The target is a DUF5678 domain-containing protein from Cytophagia, and the sequence used here may be a single domain of it. The binder, a 119-residue nanobody, sits on a site made of helix, strand and loop.

Target sequence: MINNSSHNWINNNKQRLRYYKRKYIAYTLEDGIIAYNDELQDLPIEAKKIKEHFVVHYVNPLMFKTRILPIHFKTVKTHD

Starting nanobody: EVQLLESGGGLVQPGGSLRLSCAASGRTSLNGEMAWFRQAPGKERELVSEILPSGSTLYADSVKGRFTISRDNSKNTLYLQMNSLKPEDTAVYYCNALILSRFRSGWYWGQGTLVTVSS

Backbone model:
Amino acid sequence: MINNSSHNWINNNKQRLRYYKRKYIAYTLEDGIIAYNDELQDLPIEAKKIKEHFVVHYVNPLMFKTRILPIHFKTVKTHD
Amino acid sequence: EVQLLESGGGLVQPGGSLRLSCAASGRTSLNGEMAWFRQAPGKERELVSEILPSGSTLYADSVKGRFTISRDNSKNTLYLQMNSLKPEDTAVYYCNALILSRFRSGWYWGQGTLVTVSS
Repeated sequence: MINNSSHNWINNNKQRLRYYKRKYIAYTLEDGIIAYNDELQDLPIEAKKIKEHFVVHYVNPLMFKTRILPIHFKTVKTHD
Repeated sequence: EVQLLESGGGLVQPGGSLRLSCAASGRTSLNGEMAWFRQAPGKERELVSEILPSGSTLYADSVKGRFTISRDNSKNTLYLQMNSLKPEDTAVYYCNALILSRFRSGWYWGQGTLVTVSS
């Protein structure tokens, strides 16, 4: 079952993901990256050989550019 | 406690070959993400190659066609075959593995093995 923890996994693994720019990855919270492919179509077939359930993510190079965080909020906000 | 133990480094002439090995201590299985990193003097540690549970491999552009990562499940050992070595391959090579354990899940690093390529 996929939840907000999957979003946190991407952020916590950015250093590793730099090596997978412009690729699709399959990962699980427990096993990390289990497969990758340049094309989306074949990736689930390969990943299912390893795990029944996984998350597919496209590693957009823009996620690695320096950016200014959003403007201060007056209410408490939790990022995923 | 899990330890990763590299071996196979040494001094070799340009154009030569070496095979690095990495084994885990105890009964730990090396079946997750596994990688070789290297660090040359004065440089940041960089990924050389990674092998995923699916068997898919990834290589740094600088080593494609020359280096081959592999895993032998029967020996619980990760290998890096390095062919056509160049002076710029001189570095300490580190084994890096994601080990999934009930008690100590996480990424583990070996101590490193020195590879020197010198004419």

Residues are numbered sequentially along each chain, not by an antibody scheme. The target's helices supply Arg16, Tyr19 and Tyr20, a strand runs from Ile33 to Tyr36, and the loop before it carries the acidic Glu30 and Asp31. All structures and effects on binding here are computed predictions, not measurements. Each design is built on, and compared with, the baseline, meaning the best design so far.

We begin with Phe103→Gly + Trp107→Asn in the nanobody's CDR3. Phe103 has no lasting contact with the target, while Trp107 lies against its Arg16. The pair is predicted to boost binding and becomes the baseline. Gly103 stays clear of the target and Asn107 only grazes Arg16, so the contacts don't explain the gain, and neither change can be credited alone.

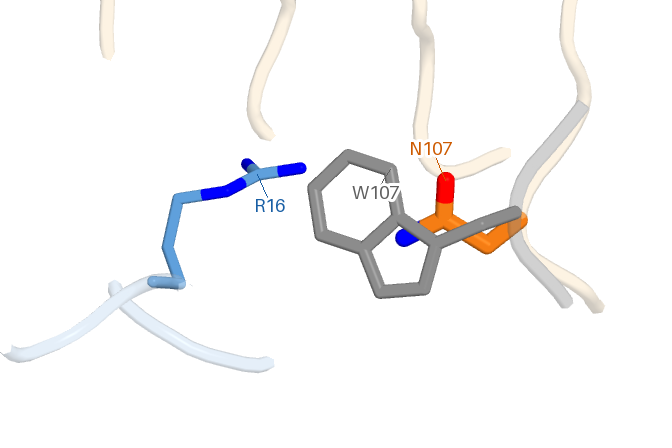
Trp107→Asn beside the target's Arg16, with the old side chain in gray, the new one in orange and target residues in blue. In every panel, a dashed line is a polar contact in that particular model; the text goes by what most predictions agree on, which may be fewer bonds.

Ser54→Trp is in CDR2. The serine hydrogen-bonds to the backbone of the target's Ile34 through both its own backbone and its hydroxyl, and touches Ala35. This design scores far below the baseline, and the model cannot place it with confidence. Tryptophan lacks the hydroxyl and is probably too big to sit so close to the strand.

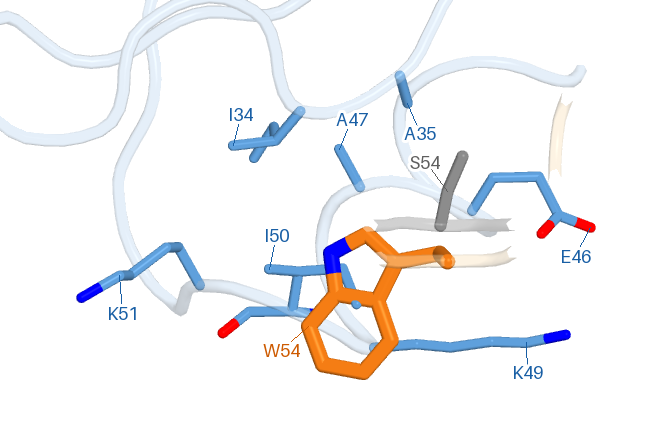
Ser54→Trp laid onto the earlier pose, near the target's Ile34, Ala35 and Ile50.

Ser54→Ile puts a medium-sized, branched side chain in place of that same hydrogen-bonding serine. It is expected to be a much weaker binder, again without a reliable pose. Isoleucine's side chain cannot hydrogen-bond, which suggests that hydrophobic bulk is no substitute here.

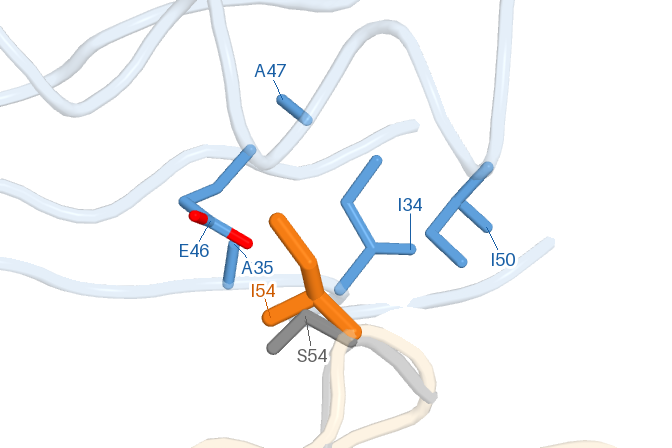
Ser54→Ile laid onto the earlier pose, near the target's Ile34, Ala35 and Ile50.

In CDR1, Glu33→Ile replaces a residue that forms a salt bridge with the target's Arg16 and a hydrogen bond to the backbone of the target's Ile33. The change is predicted to diminish binding sharply, and no dependable complex emerges. An all-hydrocarbon side chain can make neither polar interaction, though this design cannot tell us which matters more.

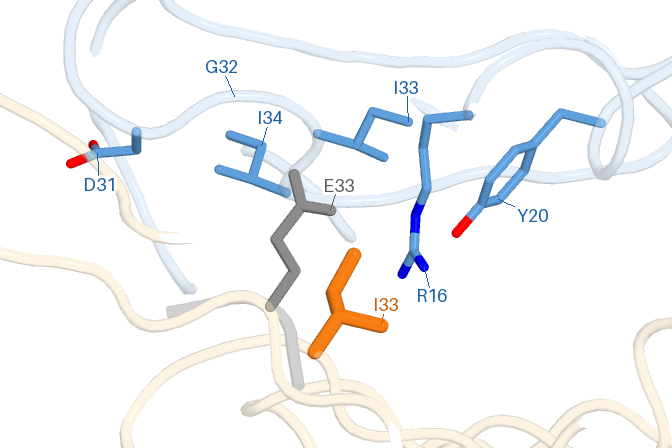
Glu33→Ile with the target's Arg16, Asp31 and Ile33.

Leu52→Gly + Leu98→Tyr alters a CDR2 leucine lying along the target's strand from Ile33 to Tyr36, and a CDR3 leucine touching its Asp31. Together they score far below the baseline, with the pose left uncertain. Glycine may leave a hole against the strand, or tyrosine may crowd the loop; the two effects cannot be separated.

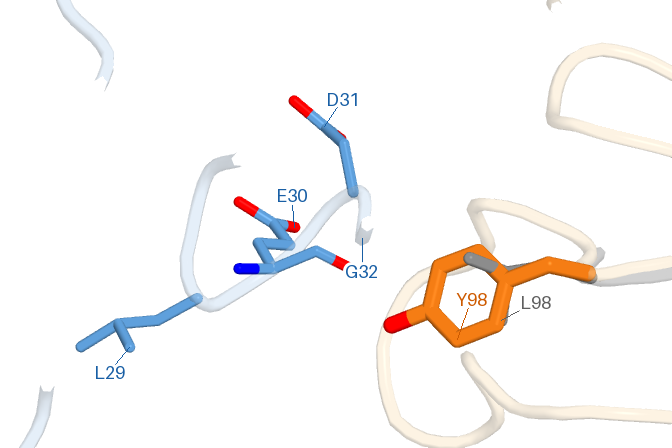
Leu98→Tyr laid onto the earlier pose, beside the target's Leu29 to Gly32.

Thr57→Trp changes a CDR2 residue whose backbone hydrogen-bonds to the target's Tyr36. The result is expected to be a far weaker binder, with no trustworthy placement. Tryptophan could in principle keep a backbone bond, so the contacts offer little explanation. Perhaps the large ring disturbs the shape of CDR2.

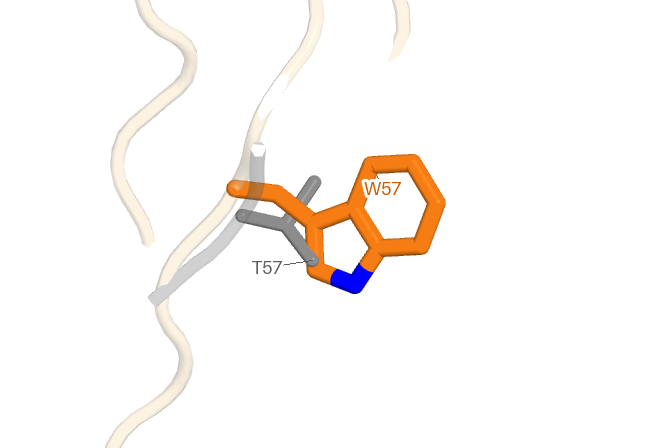
Thr57→Trp, with no target residue near enough to be drawn.

Back in CDR3, Ser105→Pro replaces a serine that makes no consistent contact with the target. It scores above the baseline and is carried forward. Pro105 now rests against the target's Glu30, while the nanobody's Leu100 loses touch with Asp31. The new contact may help, as may the way proline stiffens a loop.

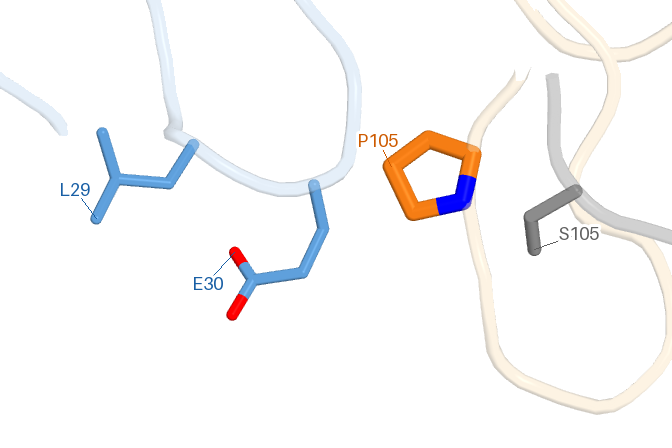
Ser105→Pro next to the target's Leu29 and Glu30.

Glu50→Tyr + Thr57→Trp combines two changes in CDR2. Glu50 forms a salt bridge with the target's Arg16 and a hydrogen bond with its Tyr20, and Thr57 has the backbone bond to Tyr36. Binding is predicted to diminish greatly. The nanobody adopts a different pose, with Tyr50 against the target's His57 and Trp57 against its Ile71. Losing the salt bridge plausibly contributes, but Thr57→Trp was already very costly alone.

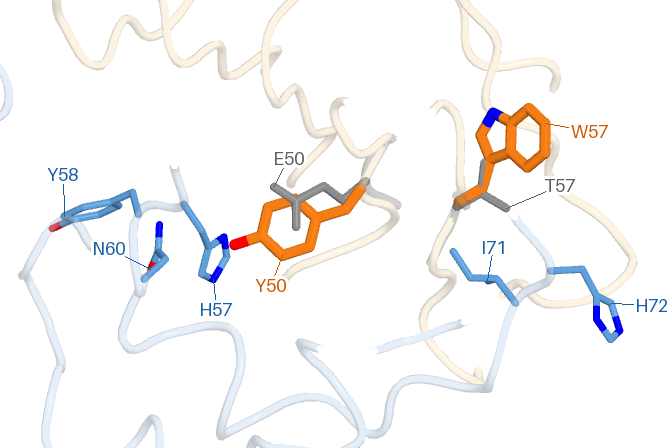
Glu50→Tyr + Thr57→Trp with the old binder laid onto the new pose, near the target's His57 and Ile71.

Leu52→Met swaps one hydrophobic side chain for another at the position covering the target's Ile33 to Tyr36. It scores far below the baseline. Methionine keeps those contacts and reaches Tyr20 too. Elsewhere, the nanobody's Ser54 shifts from Ala35 to Ile50, and its Glu33 gains contacts with Arg16 and the Asp31 backbone. None of this obviously explains the drop, though leucine's branched, less flexible shape may fit the strand better.

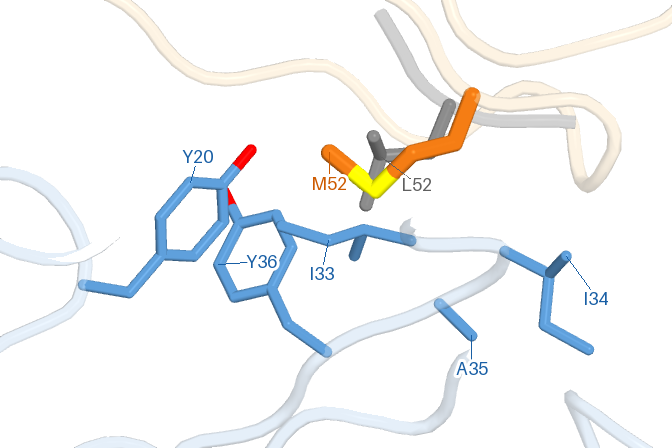
Leu52→Met with the target's Tyr20 and Ile33 to Tyr36.

Ser54→Asn + Ser56→Tyr replaces the CDR2 serine bonded to the target's Ile34 and the one touching its Tyr36. This is expected to be a much weaker binder, and the model settles on no convincing pose. Asparagine is polar but larger than serine, so the result is consistent with limited room at position 54, although Tyr56 could also be responsible.

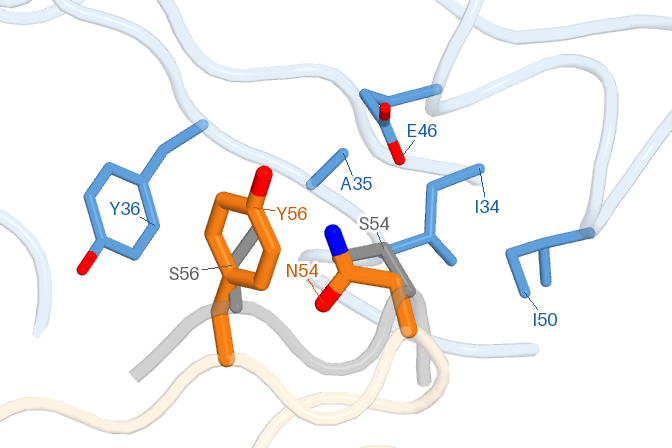
Ser54→Asn + Ser56→Tyr near the target's Ile34, Ala35 and Tyr36.

Glu33→Gln removes the charge from the CDR1 residue that pairs with the target's Arg16 and bonds to its Ile33 backbone. The change is predicted to boost binding and joins the baseline. The salt bridge goes, but glutamine keeps the backbone hydrogen bond and nestles against the target's Gly32 and Ile33. Set beside the isoleucine result, this suggests the hydrogen bond matters more than the charge. A neutral amide may also be more comfortable near the acidic loop.

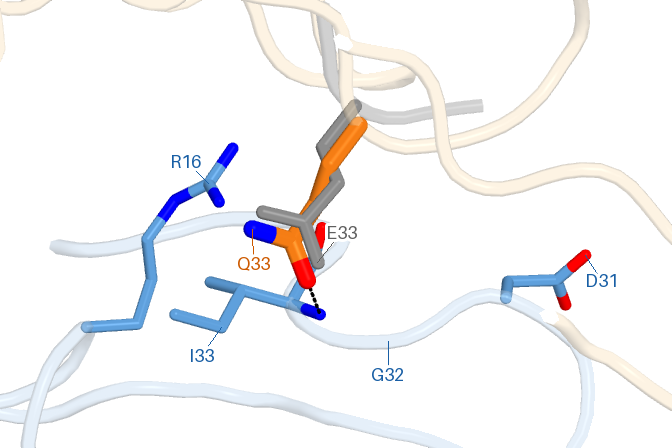
Glu33→Gln with the target's Arg16, Gly32 and Ile33.

Leu58→His alters a CDR2 leucine tucked among the target's Tyr19, Tyr20 and Tyr36. It scores far below the baseline and yields no credible pose. These aromatic rings probably favor a nonpolar partner over histidine's polar ring.

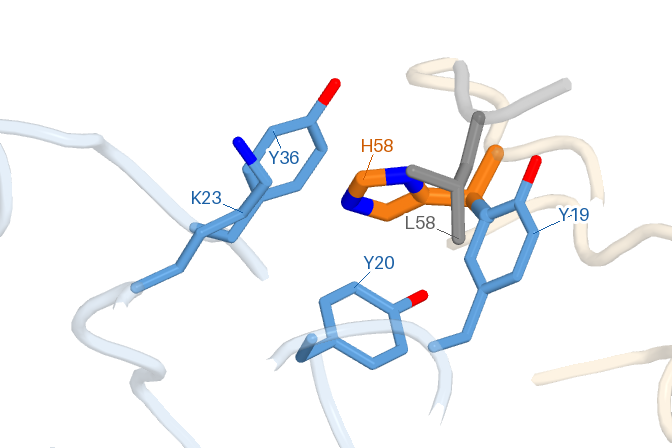
Leu58→His among the target's Tyr19, Tyr20, Lys23 and Tyr36.

Gly32→Arg adds a long, positive side chain to CDR1, where the glycine only brushes the target's Asp31. The design is expected to be a stronger binder and takes over as the baseline. Arg32 lies along Asp31, forms a salt bridge with it and hydrogen-bonds to the Glu30 backbone. Complementing the loop's negative charge is the likely benefit.

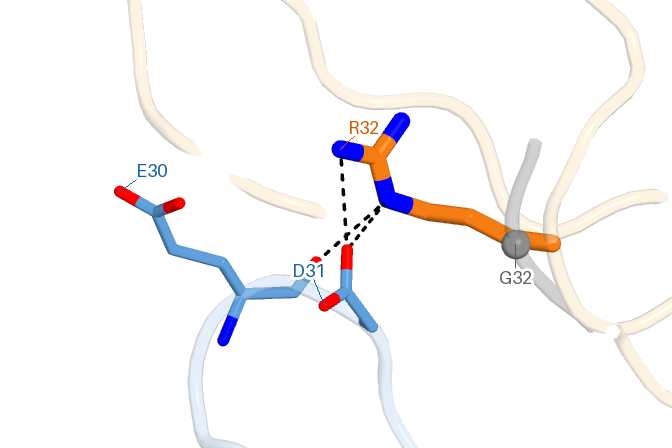
Gly32→Arg facing the target's Glu30 and Asp31.

Gln33→His replaces the nanobody glutamine that touches the target's Gly32 and bonds to its Ile33 backbone. This is predicted to diminish binding substantially. Histidine makes only glancing contact with Arg16 and Ile33, and the hydrogen bond disappears. The nanobody's Arg32 also loses its bond to Glu30 and its snug fit against Asp31, and its Phe37 leaves Tyr19. Polarity alone seems insufficient: position 33 appears to need the reach that glutamate and glutamine share.

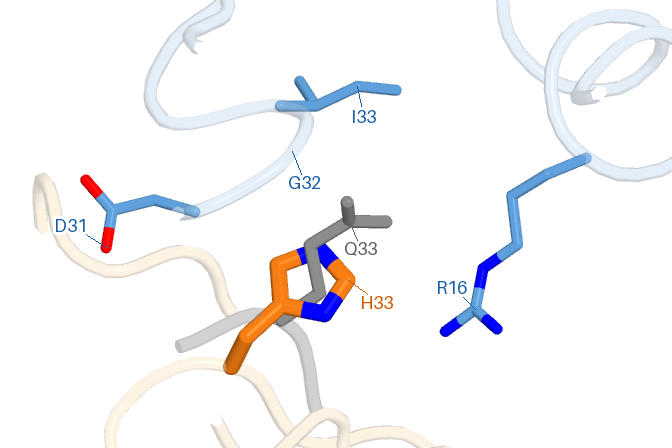
Gln33→His with the target's Arg16, Gly32 and Ile33.

Thr57→Lys + Leu58→Asn changes neighbors in CDR2. Thr57 bonds to the target's Tyr36, and Leu58 contacts Tyr19, Tyr20, Lys23 and Tyr36. The pair scores far below the baseline. Lys57 finds no stable partner, and Asn58 keeps only Tyr20, to which it hydrogen-bonds. Other contacts rearrange, with the nanobody's Phe37 leaving Arg16 and Tyr19 and its Leu52 leaving Ile34. Weaker hold on the tyrosines is a likely cause, but the changes share the blame in unknown proportion.

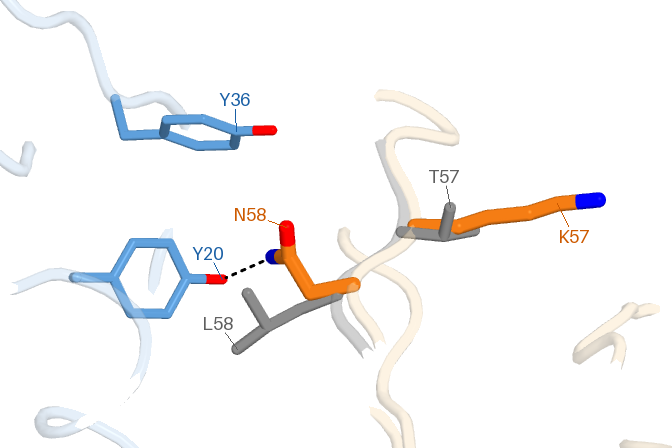
Thr57→Lys + Leu58→Asn with the old binder laid onto the new pose, near the target's Tyr20 and Tyr36.

Pro105→Ile replaces the CDR3 proline resting on the target's Glu30. It scores about level with the baseline, so proline stays. Ile105 touches Asp31 instead, while the nanobody's Leu98 loses Asp31 and its Gln33 loses Gly32. Nonpolar contact with the loop may therefore matter as much as proline's rigidity.

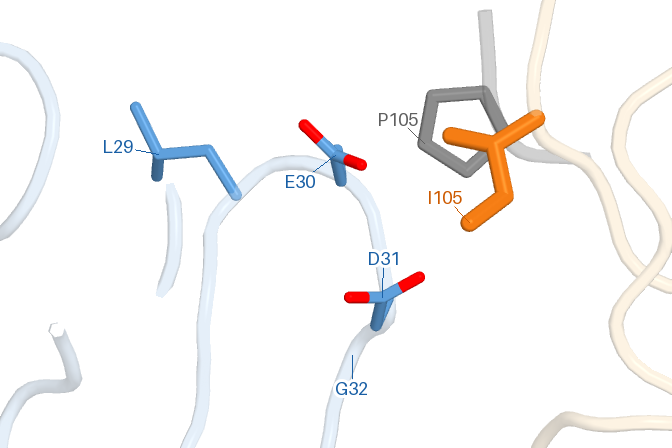
Pro105→Ile beside the target's Leu29 to Gly32.

Leu100→Tyr enlarges a CDR3 residue that now touches the target's Glu30. It is expected to be a weaker binder. Tyrosine spreads across Trp9, Asn13 and Glu30 to Gly32, hydrogen-bonding to Asn13. However, the nanobody's Arg32 loses its Glu30 bond and close fit to Asp31, and its Gln33 loses Gly32. The new contacts seem to come at the expense of more useful ones in CDR1.

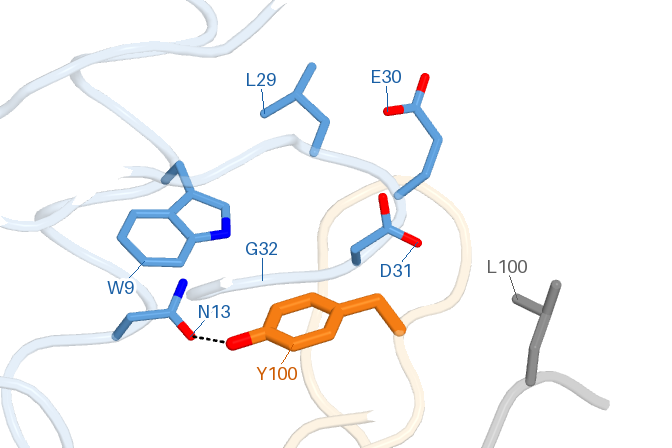
Leu100→Tyr with the old binder laid onto the new pose, near the target's Trp9, Asn13, Glu30 and Asp31.

Arg32→Ser shortens the CDR1 side chain that pairs with the target's Asp31 and bonds to Glu30. The change is predicted to diminish binding. Serine makes no persistent contact, and the nanobody's Gln33 slips away from the target's Gly32. This supports the idea that arginine's length and charge are what help.

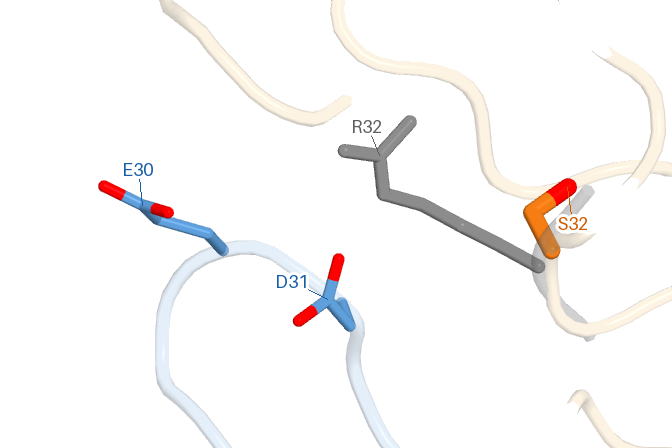
Arg32→Ser near the target's Glu30 and Asp31.

The best design overall carries Gly32→Arg + Glu33→Gln + Phe103→Gly + Ser105→Pro + Trp107→Asn. It scores far above the starting nanobody, and its interface is predicted with confidence.

Final nanobody: EVQLLESGGGLVQPGGSLRLSCAASGRTSLNRQMAWFRQAPGKERELVSEILPSGSTLYADSVKGRFTISRDNSKNTLYLQMNSLKPEDTAVYYCNALILSRGRPGNYWGQGTLVTVSS

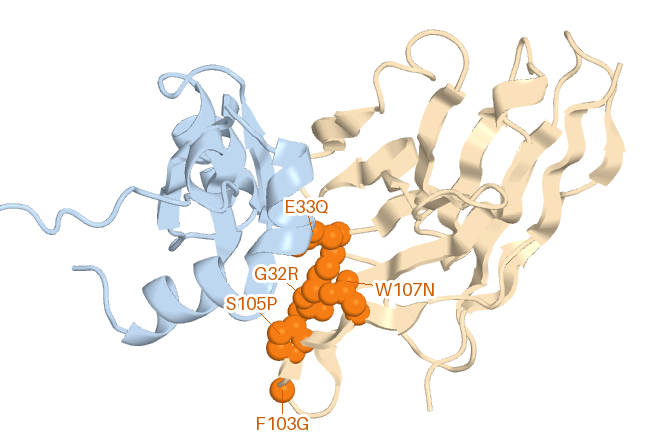
The final complex, with the target in pale blue, the binder in pale orange and side chains that differ from the start as orange spheres.

For this target, the predictions favor keeping CDR2 as it is. That means a small, hydrogen-bonding Ser54 at the target's Ile34 backbone, Leu52 along the strand, Thr57 at Tyr36 and a nonpolar Leu58 among the tyrosines. Glu50 pairs with the target's Arg16 and is worth keeping, though it was never changed alone.

At the target's acidic loop and the start of its strand, the predictions favor a long, positive side chain at nanobody position 32 and a glutamine at 33 that can reach the target's Ile33 backbone. In CDR3, proline or isoleucine suits position 105, and large aromatics are not needed at 103 and 107. They argue against bulk at 54 or 57, polar residues at 58, methionine at 52, and extra contacts, like those of Tyr100, that loosen CDR1's hold on the loop.